# Mutating a nanobody against ribonuclease VapC

The target is ribonuclease VapC from Pseudomonadota.

Target sequence: MVSGYLLDTNMLIAAIKGRSPVREKLETVDASQLLVSPIVLGELLTGVEKSQRRSSNRKRLLDVLTGLRMVDLQPEVAVLYGQVRAALESAGTPIGANDLWIAAHALSLEAVVVTDNEREFCRVSGLNVENWLV

Starting nanobody, numbered sequentially along its chain: QVQLVESGGGLVQAGGSLRLSCAASGYTSSIAAVGWFRQAPGKEREGVAAMQLEVNLTLYADSVKGRFTISRDKGKNTVYLQMDSLKPEDTATYYCAAGVARRSYGSSIQWGQGTQVTVSS

Computed backbone of the complex, before any changes:
């Protein structure tokens, strides 16, 4: 089974907008490999609820949800979350709470995290990280 | 390849109801998400409802929330849009769409041919 790419919120927004080089990278991957975490959806929905163009952005979110594959958080993600959080706190290099869940989710899926926040995600041992904005 | 065929459109008076159907055929196991979209003359196509199949999530446009319901019949490879309390502003061509998992991102959505819904005042 082919490994996947778990996009963080900024990367997903860039993909939706068709920004280069994200657009070009998307042409090289199988759509079945493009995964969205419920954590990222929650961040997108937060942005929609806070937007001055709420109704318009909600309609755009419907496009996203029709075109991309959501993957659920299985219970084993919590095991990885605990391991990663403890290691990062012991090293004095914590990352944001949502980013921690995204990282644990990607580890559970053996997926690559696609993010422009390489500095924080690269702190996570065993996590493959790519940035499609560079 | 996935093929989508919509049905159930027609002419209805304001306040009435219609149920749209979207029958999927071909490589239907590759479908991860489905959605309903609509396009009125002179306007951009807009999303109405979306459903994720693997996580059982649905979302609606604000303009239809509480009036429209997306659902599916797993056994028939069919997705529905129940439209209640219809208004003249709901008049549009309605399209079924499916997110197909084994295509490039730029061509990940497969579209049906559309079915006309006309709501008279």
């Amino acid at each position: 089974m082919v490994s996947g790419y778990l996009l963080d919120t900024n990367m997903l927004i860039a993909a939706i907008k068709g920004r280069s080089p994200v657009r070009e990278k998307l042409e090289t991957v199988d759509a079945s490999q493009l995964l969205v975490s419920p954590i990222v959806l929650g961040e997108l929905l937060t942005g929609v609820e806070k937007s001055q163009r709420r109704s318009s952005n909600r309609k755009r979110l419907l496009d996203v949800l029709t075109g991309l594959r959501m993957v659920d958080l299985q219970p084993e993600v919590a095991v990885l979350y605990g391991q990663v959080r403890a290691a990062l706190e012991s090293a004095g290099t914590p990352i944001g709470a949502n980013d921690l869940w995204i990282a644990a989710h990607a580890l559970s899926l053996e997926a690559v995290v696609v993010t422009d926040n390489e500095r924080e995600f690269c702190r996570v041992s065993g996590l493959n990280v790519e940035n499609w904005l560079v | 390849q996935v093929q989508l065929v919509e049905s159930g459109g027609g002419l209805v008076q304001a306040g009435g109801s219609l149920r749209l159907s979207c029958a999927a055929s071909g490589y239907t196991s590759s479908i991860a998400a489905v959605g309903w979209f609509r396009q009125a003359p002179g306007k951009e196509r807009e999303g109405v409802a979306a459903m994720q199949l693997e996580v059982n999530l649905t979302l609606y446009a604000d303009s239809v929330k509480g009036r429209f319901t997306i659902s599916r019949d797993k056994g028939k490879n069919t997705v529905y849009l129940q439209m209640d309390s219809l208004k003249p502003e709901d008049t549009a061509t309605y399209y079924c769409a499916a997110g197909v998992a084994r295509r490039s991102y730029g061509s990940s959505i497969q579209w049906g041919q559309g079915t006309q819904v006309t709501v008279s005042s």

All structures and binding outcomes here come from computed models of the complex, and none is measured.

## G35P, A101Y and R102N

The candidate carrying G35P, A101Y and R102N shows greatly reduced predicted binding. In the starting design, binder Gly35 in CDR1 grazes target Thr66, while CDR3 residues Ala101 and Arg102 skim the target around Asp30. The candidate cannot be placed reliably on the target, so no new contacts can be read and no single mutation blamed. The starting design remains the incumbent.

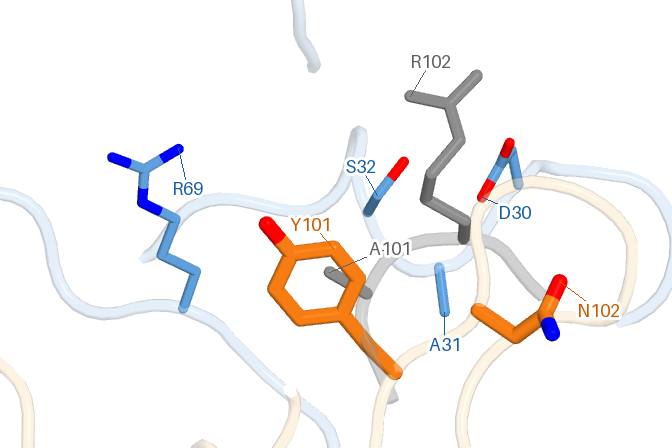
A101Y and R102N near target Asp30, Ala31, Ser32 and Arg69, with old side chains gray, new ones orange and target residues blue. Dashes in these pictures mark polar contacts in a single prediction; a bond that most other predictions lack is treated as absent in the text.

## A32F, G99L and R102G

Following A32F, G99L and R102G, the target is predicted to be bound far better than by the incumbent. In CDR1, Phe32 keeps alanine's contact with target Arg69 and also reaches Ser32. In CDR3, Leu99 trades glycine's backbone hydrogen bond with target Thr66 for packing along Gly67, Leu68 and Arg69. Gly102 forms a backbone hydrogen bond to target Asp30, which arginine only brushed.

The larger nonpolar side chains plausibly bury more surface while glycine lets the loop approach, though their shares cannot be separated. All three mutations are carried forward.

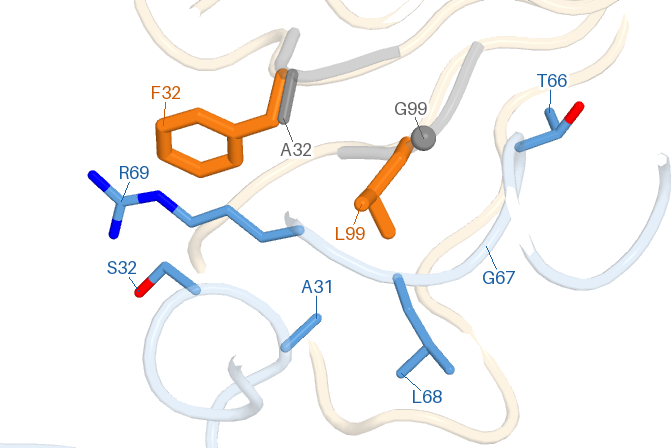
G99L and A32F beside target Ser32 and the stretch from Thr66 to Arg69.

## F32Y, L57S and Y105S

Once F32Y, L57S and Y105S are introduced, the predicted interaction weakens sharply. In the incumbent, Phe32 rests against target Ser32 and Arg69, CDR2's Leu57 against target Leu65, and CDR3's Tyr105 against target Leu26, Leu34 and Leu68. Two small polar serines may strip away too much hydrophobic contact, but the model finds no dependable arrangement in which to check this. The incumbent stays.

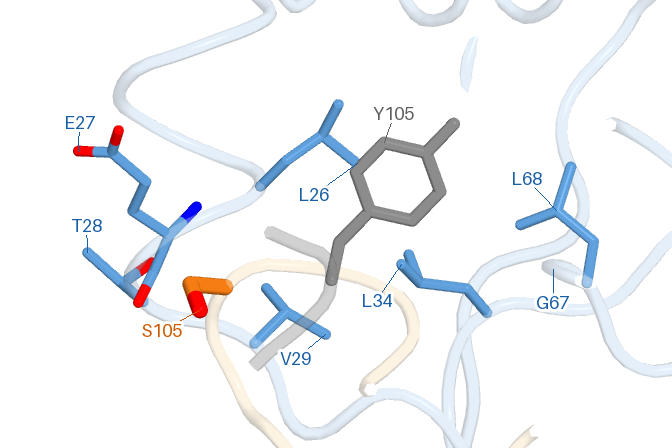
Y105S, overlaid on the incumbent's pose, near target Leu26, Leu34, Gly67 and Leu68.

## G102H

With G102H, the binder is expected to hold the target much more loosely. Glycine's backbone hydrogen bond to target Asp30 disappears, and histidine finds no consistent partner. The effects spread: binder Gln52 loses hydrogen bonds to the backbone of target Leu65 and Met70, although Glu54 picks one up at Met70. This lone mutation suggests that the loop needs glycine's small size or backbone freedom here, and Gly102 is retained.

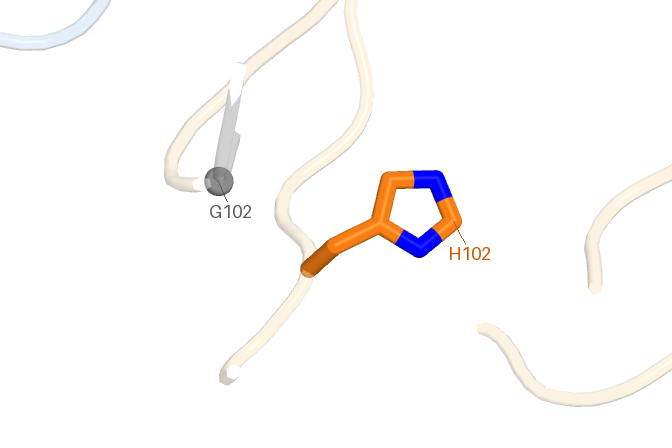
G102H, with the incumbent overlaid on the candidate's pose and no target residue near enough to draw.

## L99F and S108T

The candidate with L99F and S108T shows much poorer computed binding. Phe99 lies against target Thr66 and Gly67, giving up leucine's contacts with Leu68 and Arg69. Also in CDR3, Thr108 meets target Ala31 more fully than serine does, while binder Leu57 loses target Leu65. A rigid ring may fit position 99 less well than a branched chain, but threonine could contribute to the loss. Neither is kept.

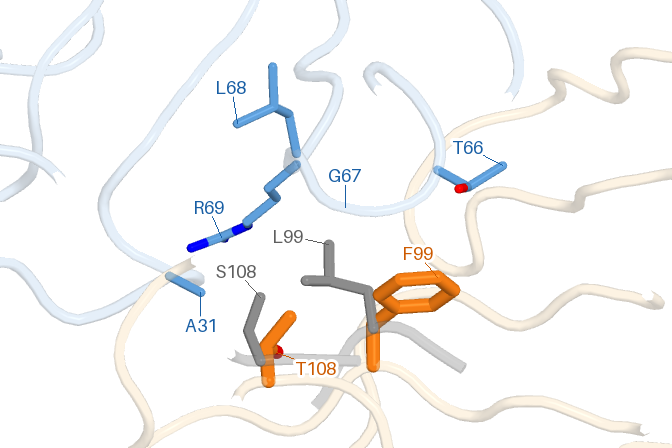
L99F and S108T with target Ala31 and Thr66 through Arg69.

## A33I, A50T and Y105M

After A33I, A50T and Y105M, the target is predicted to be bound far worse than by the incumbent. Ile33 in CDR1 still touches target Thr66, and Thr50 in CDR2 makes firmer contact with target Leu62. Met105, however, leaves tyrosine's three leucine partners and only grazes target Glu27.

The whole binder shifts, breaking the salt bridge from its Glu46 to target Lys59. Extra bulk at 33 and 50 may push the surfaces out of register. The incumbent stands.

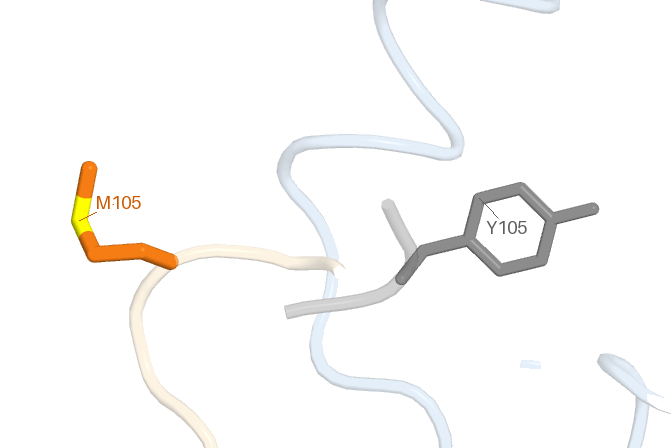
Y105M, with the incumbent overlaid on the candidate's pose and no target residue within drawing range.

## L57R and G102D

With L57R and G102D in place, the modelled interaction becomes much weaker, and no trustworthy complex emerges. Arginine puts a charge where Leu57 meets the hydrophobic target Leu65. Aspartate replaces the glycine bonded to target Asp30, potentially bringing like charges together. Either could be costly, and both are dropped.

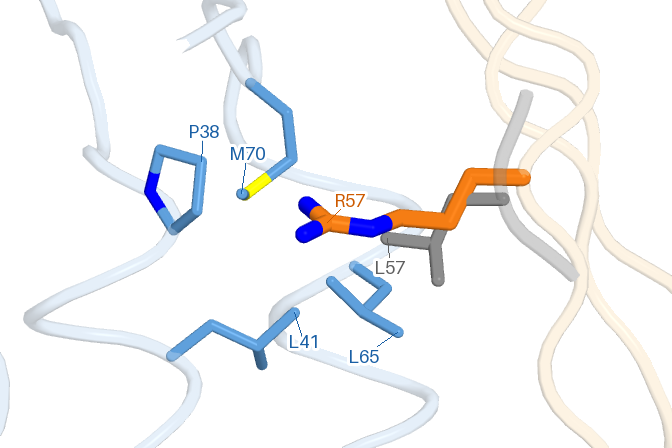
L57R, overlaid on the incumbent's pose, among target Pro38, Leu41, Leu65 and Met70.

## A33S and S104G

Once A33S and S104G are adopted, the binder is predicted to grip the target more tightly. Ser33 preserves alanine's contact with target Thr66 and adds hydrogen bonds to the backbone of Thr66 and Leu68. In CDR3, Gly104 gives up serine's packing against target Glu27, while binder Leu99 and Tyr105 gain contact with target Ala31.

A small hydroxyl satisfying the target's backbone is an appealing explanation, although the CDR3 adjustment may also help. This candidate becomes the incumbent.

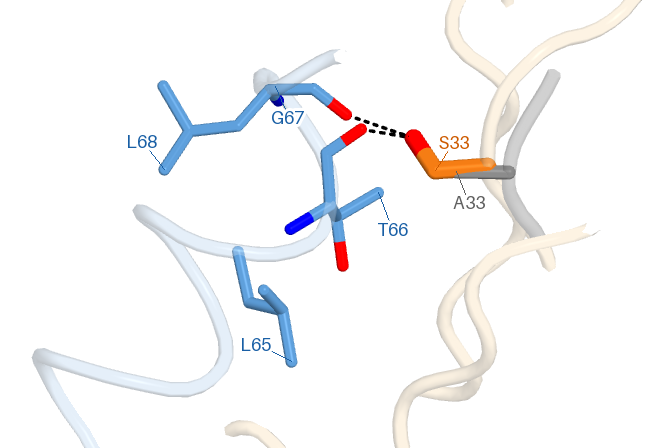
A33S beside target Leu65, Thr66, Gly67 and Leu68.

## Y105I

The Y105I candidate shows essentially unchanged predicted binding. Tyr105 makes backbone hydrogen bonds with target Leu26 and Val29, touches Leu26, Ala31, Leu34 and Gly67, and bonds to the Gly67 backbone. Isoleucine merely rests against target Glu27. The contacts do not explain why losing so much costs so little, a warning that a well-connected residue need not be essential. The incumbent keeps tyrosine.

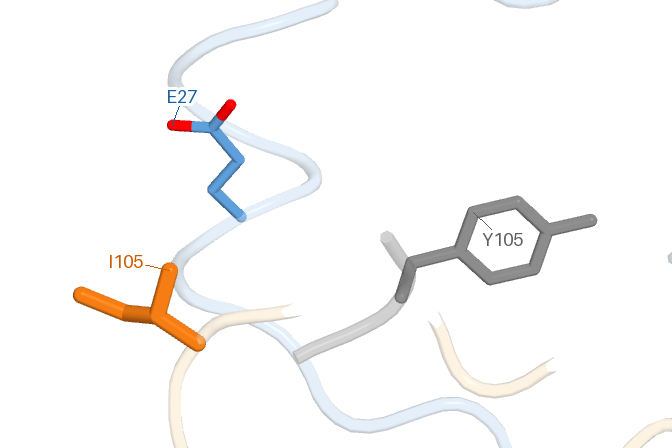
Y105I near target Glu27, with the incumbent overlaid on the candidate's pose.

## G106L

Following G106L, the target is expected to be bound about as well as by the incumbent. Gly106 in CDR3 hardly reaches target Leu26, whereas leucine contacts Arg23, Leu26 and Glu27. Two of those partners are charged, so a hydrophobic side chain may gain little by covering them. The mutation is not carried forward.

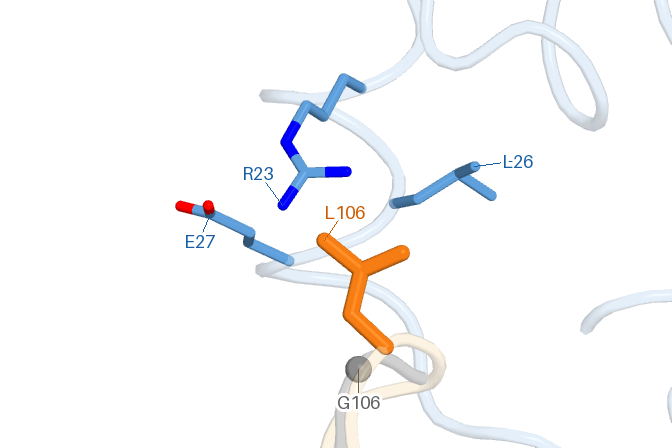
G106L with target Arg23, Leu26 and Glu27.

## Y105S

When Y105S is introduced alone, the predicted interaction persists at about the same strength. Serine keeps none of tyrosine's contacts reliably, though binder Ile109 now reaches target Gly67 and may partly compensate. This hints that the earlier loss with F32Y, L57S and Y105S owed more to the other two mutations, although the background has since changed. The incumbent is retained.

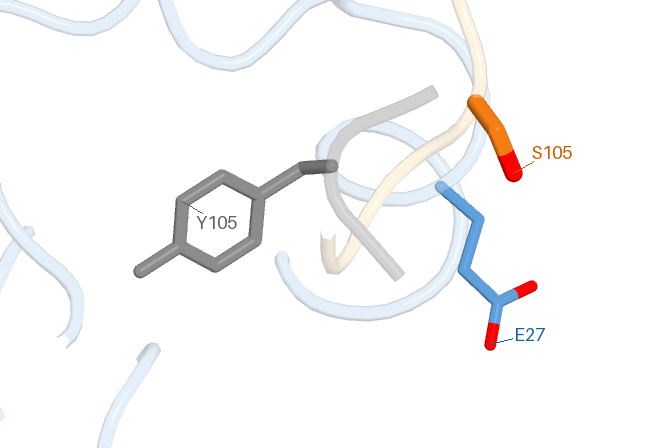
Y105S near target Glu27, with the incumbent superimposed on the candidate's pose.

## G104P

With G104P, the binder is predicted to hold the target much as before. Proline settles against target Glu27, which glycine only skims. Binder Arg103 gains a backbone hydrogen bond with target Ala31, while Tyr105 loses contact with that residue. Tolerance of a ring that restricts the backbone suggests that flexibility at 104 is not critical. Glycine stays.

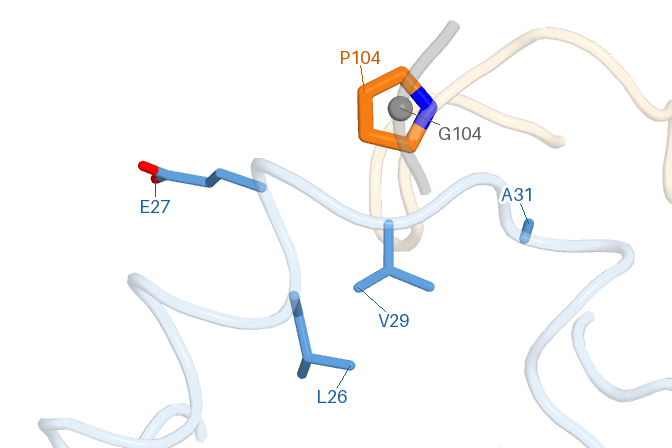
G104P near target Leu26, Glu27, Val29 and Ala31.

## S33G and Y105F

The candidate combining S33G and Y105F shows reduced computed binding. Gly33 loses serine's hydrogen bonds to the backbone of target Thr66 and Leu68. Phe105 retains the backbone bonds with target Leu26 and Val29 and still touches Leu26 and Leu34, but lacks the hydroxyl that bonds to Gly67. Since position 105 tolerates more drastic mutations, Ser33 seems the likelier loss, though this pair cannot prove it. Neither mutation is adopted.

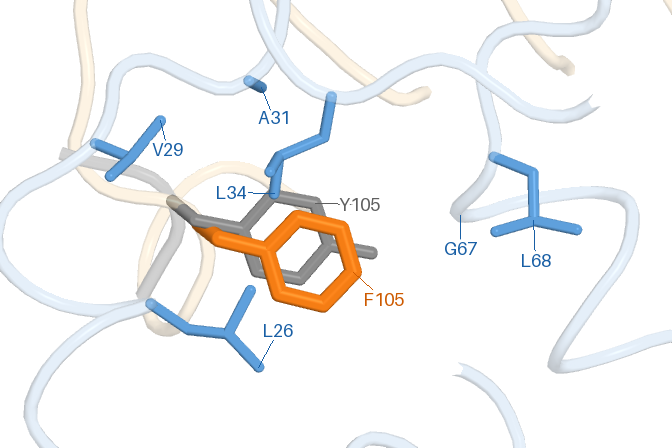
Y105F among target Leu26, Val29, Leu34 and Gly67.

## G104V

After G104V, the target is predicted to be bound about as well as by the incumbent. Valine turns glycine's glancing contacts with target Glu27 and Val29 into closer packing, while binder Tyr105 loses target Ala31. As with proline, added nonpolar contact here brings no apparent net benefit, and the incumbent stays.

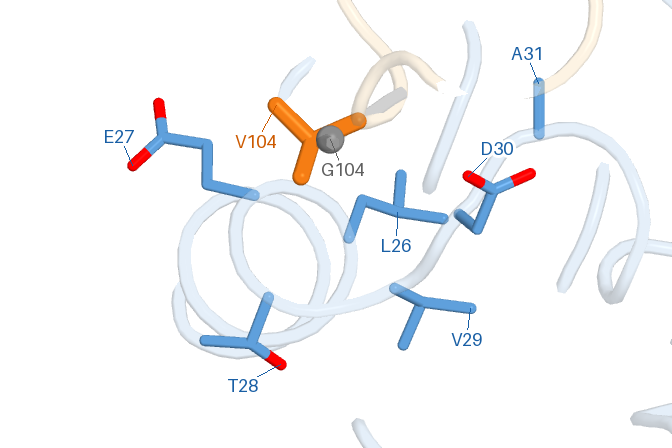
G104V alongside the target stretch from Leu26 to Ala31.

## G106S

Once G106S is introduced, the modelled interaction strengthens. Where glycine only brushes target Leu26, serine hydrogen-bonds to target Glu27 through both its backbone and its side chain. The surrounding loop adjusts too: binder Gly102, Gly104 and Tyr105 gain backbone hydrogen bonds with target Ala31, Val29 and Glu27, respectively, while Tyr105 gives up its bond with Val29.

This single mutation earns the credit. Comparison with leucine suggests that Glu27 is better served by a hydrogen-bond donor than by hydrophobic cover. Ser106 joins the incumbent.

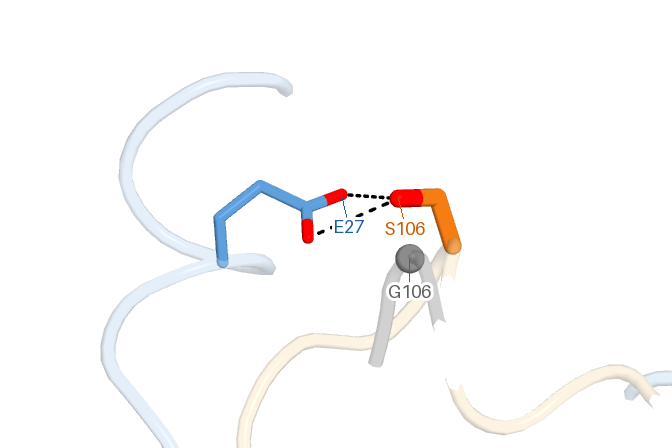
G106S beside target Glu27.

## S33A and G102F

With S33A and G102F, the binder is expected to bind far more loosely. Ala33 still touches target Thr66 but cannot make serine's two hydrogen bonds. Phe102 keeps the backbone bond with target Ala31 and loses the one to Asp30. Binder Ala50, Gln52 and Leu57 also lose their packing against target Leu65. The result fits both a useful hydroxyl at 33 and a dislike of bulk at 102, without separating them. Both are discarded.

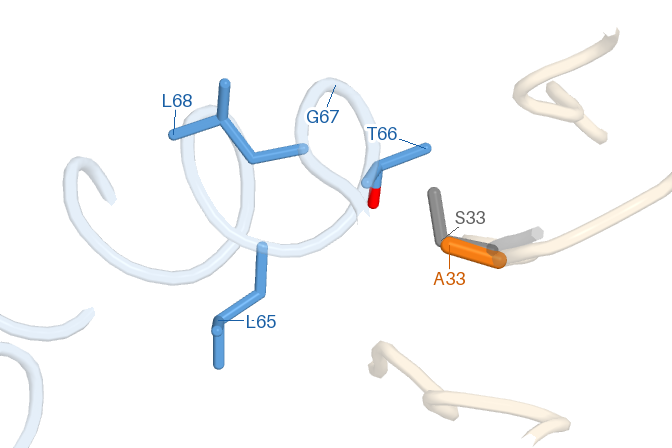
S33A next to target Leu65 through Leu68.

## F32Y and Y105F

The candidate with F32Y and Y105F shows weaker predicted binding. Tyr32 touches target Ser32 and Arg69 just as phenylalanine does, so its hydroxyl adds no evident bond. Phe105 stays against target Leu26 and Leu34 but loses tyrosine's hydrogen bonds to Glu27 and Gly67. Binder Ser33 and Gly102 also lose bonds to target Leu68 and Ala31, respectively. The thinner network may explain the decline, but either mutation could cause it. The incumbent is unchanged.

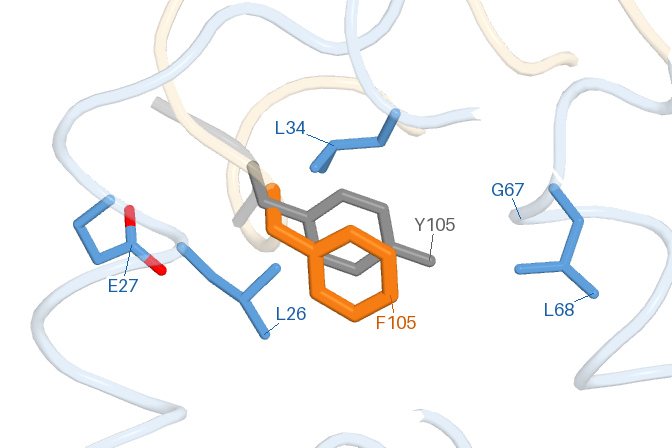
Y105F with target Leu26, Glu27, Leu34 and Gly67.

## S33Y and Y105E

Following S33Y and Y105E, the target is predicted to be bound far worse than by the incumbent, and the complex has no reliable geometry. Tyrosine may be too large for serine's place against target Thr66 and Leu68. Glutamate brings a negative charge to a site beside target Leu26, Leu34 and the acidic Glu27. Both explanations remain inferences, and neither mutation is kept.

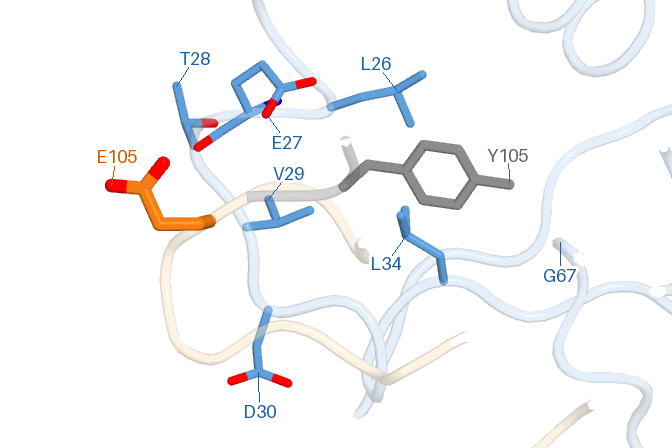
Y105E, overlaid on the incumbent's pose, near target Leu26, Glu27, Asp30 and Leu34.

## What this target wants from a binder

The best design carries A32F, A33S, G99L, R102G, S104G and G106S. Its interface is modelled with confidence, and it is predicted to bind far better than the starting nanobody.

Final sequence: QVQLVESGGGLVQAGGSLRLSCAASGYTSSIFSVGWFRQAPGKEREGVAAMQLEVNLTLYADSVKGRFTISRDKGKNTVYLQMDSLKPEDTATYYCAALVAGRGYSSSIQWGQGTQVTVSS

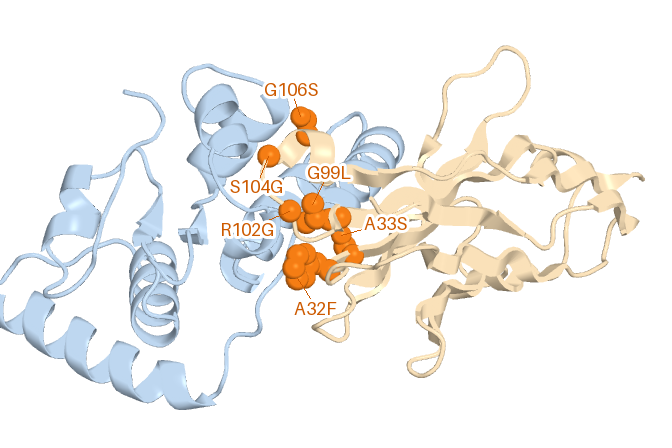
The whole final complex, with the target pale blue, the binder pale orange and side chains that differ from the start as orange spheres.

The predictions favor nonpolar packing combined with hydrogen bonds to the backbone along target Leu65 to Met70. Binder Phe32 and Leu99 cover target Arg69, Ala50 and Leu57 meet target Leu65, and Ser33 and Gln52 supply the hydrogen bonds. Around them, binder Glu46, Glu54 and Asp62 pair with target Lys59, Arg69 and Arg54/Arg58, respectively, although these salt bridges are never tested by mutation.

Along target Glu27 to Ala31, the predictions favor a CDR3 that approaches closely and hydrogen-bonds, with glycine at 102 and serine at 106. These two positions have the clearest support from single mutations. Binder position 104 accepts proline or valine, and 105 accepts isoleucine or serine, at least before Ser106 is present.

The predictions argue most directly against bulk at binder position 102. With less certainty, because the mutations come in combinations, they also disfavor replacing Ser33, putting a polar or charged residue at 57, a ring at 99, tyrosine at 32, or phenylalanine or glutamate at 105. Extra hydrophobic contact near target Glu27 brings no predicted gain, whereas a small, well-placed hydrogen-bond donor does.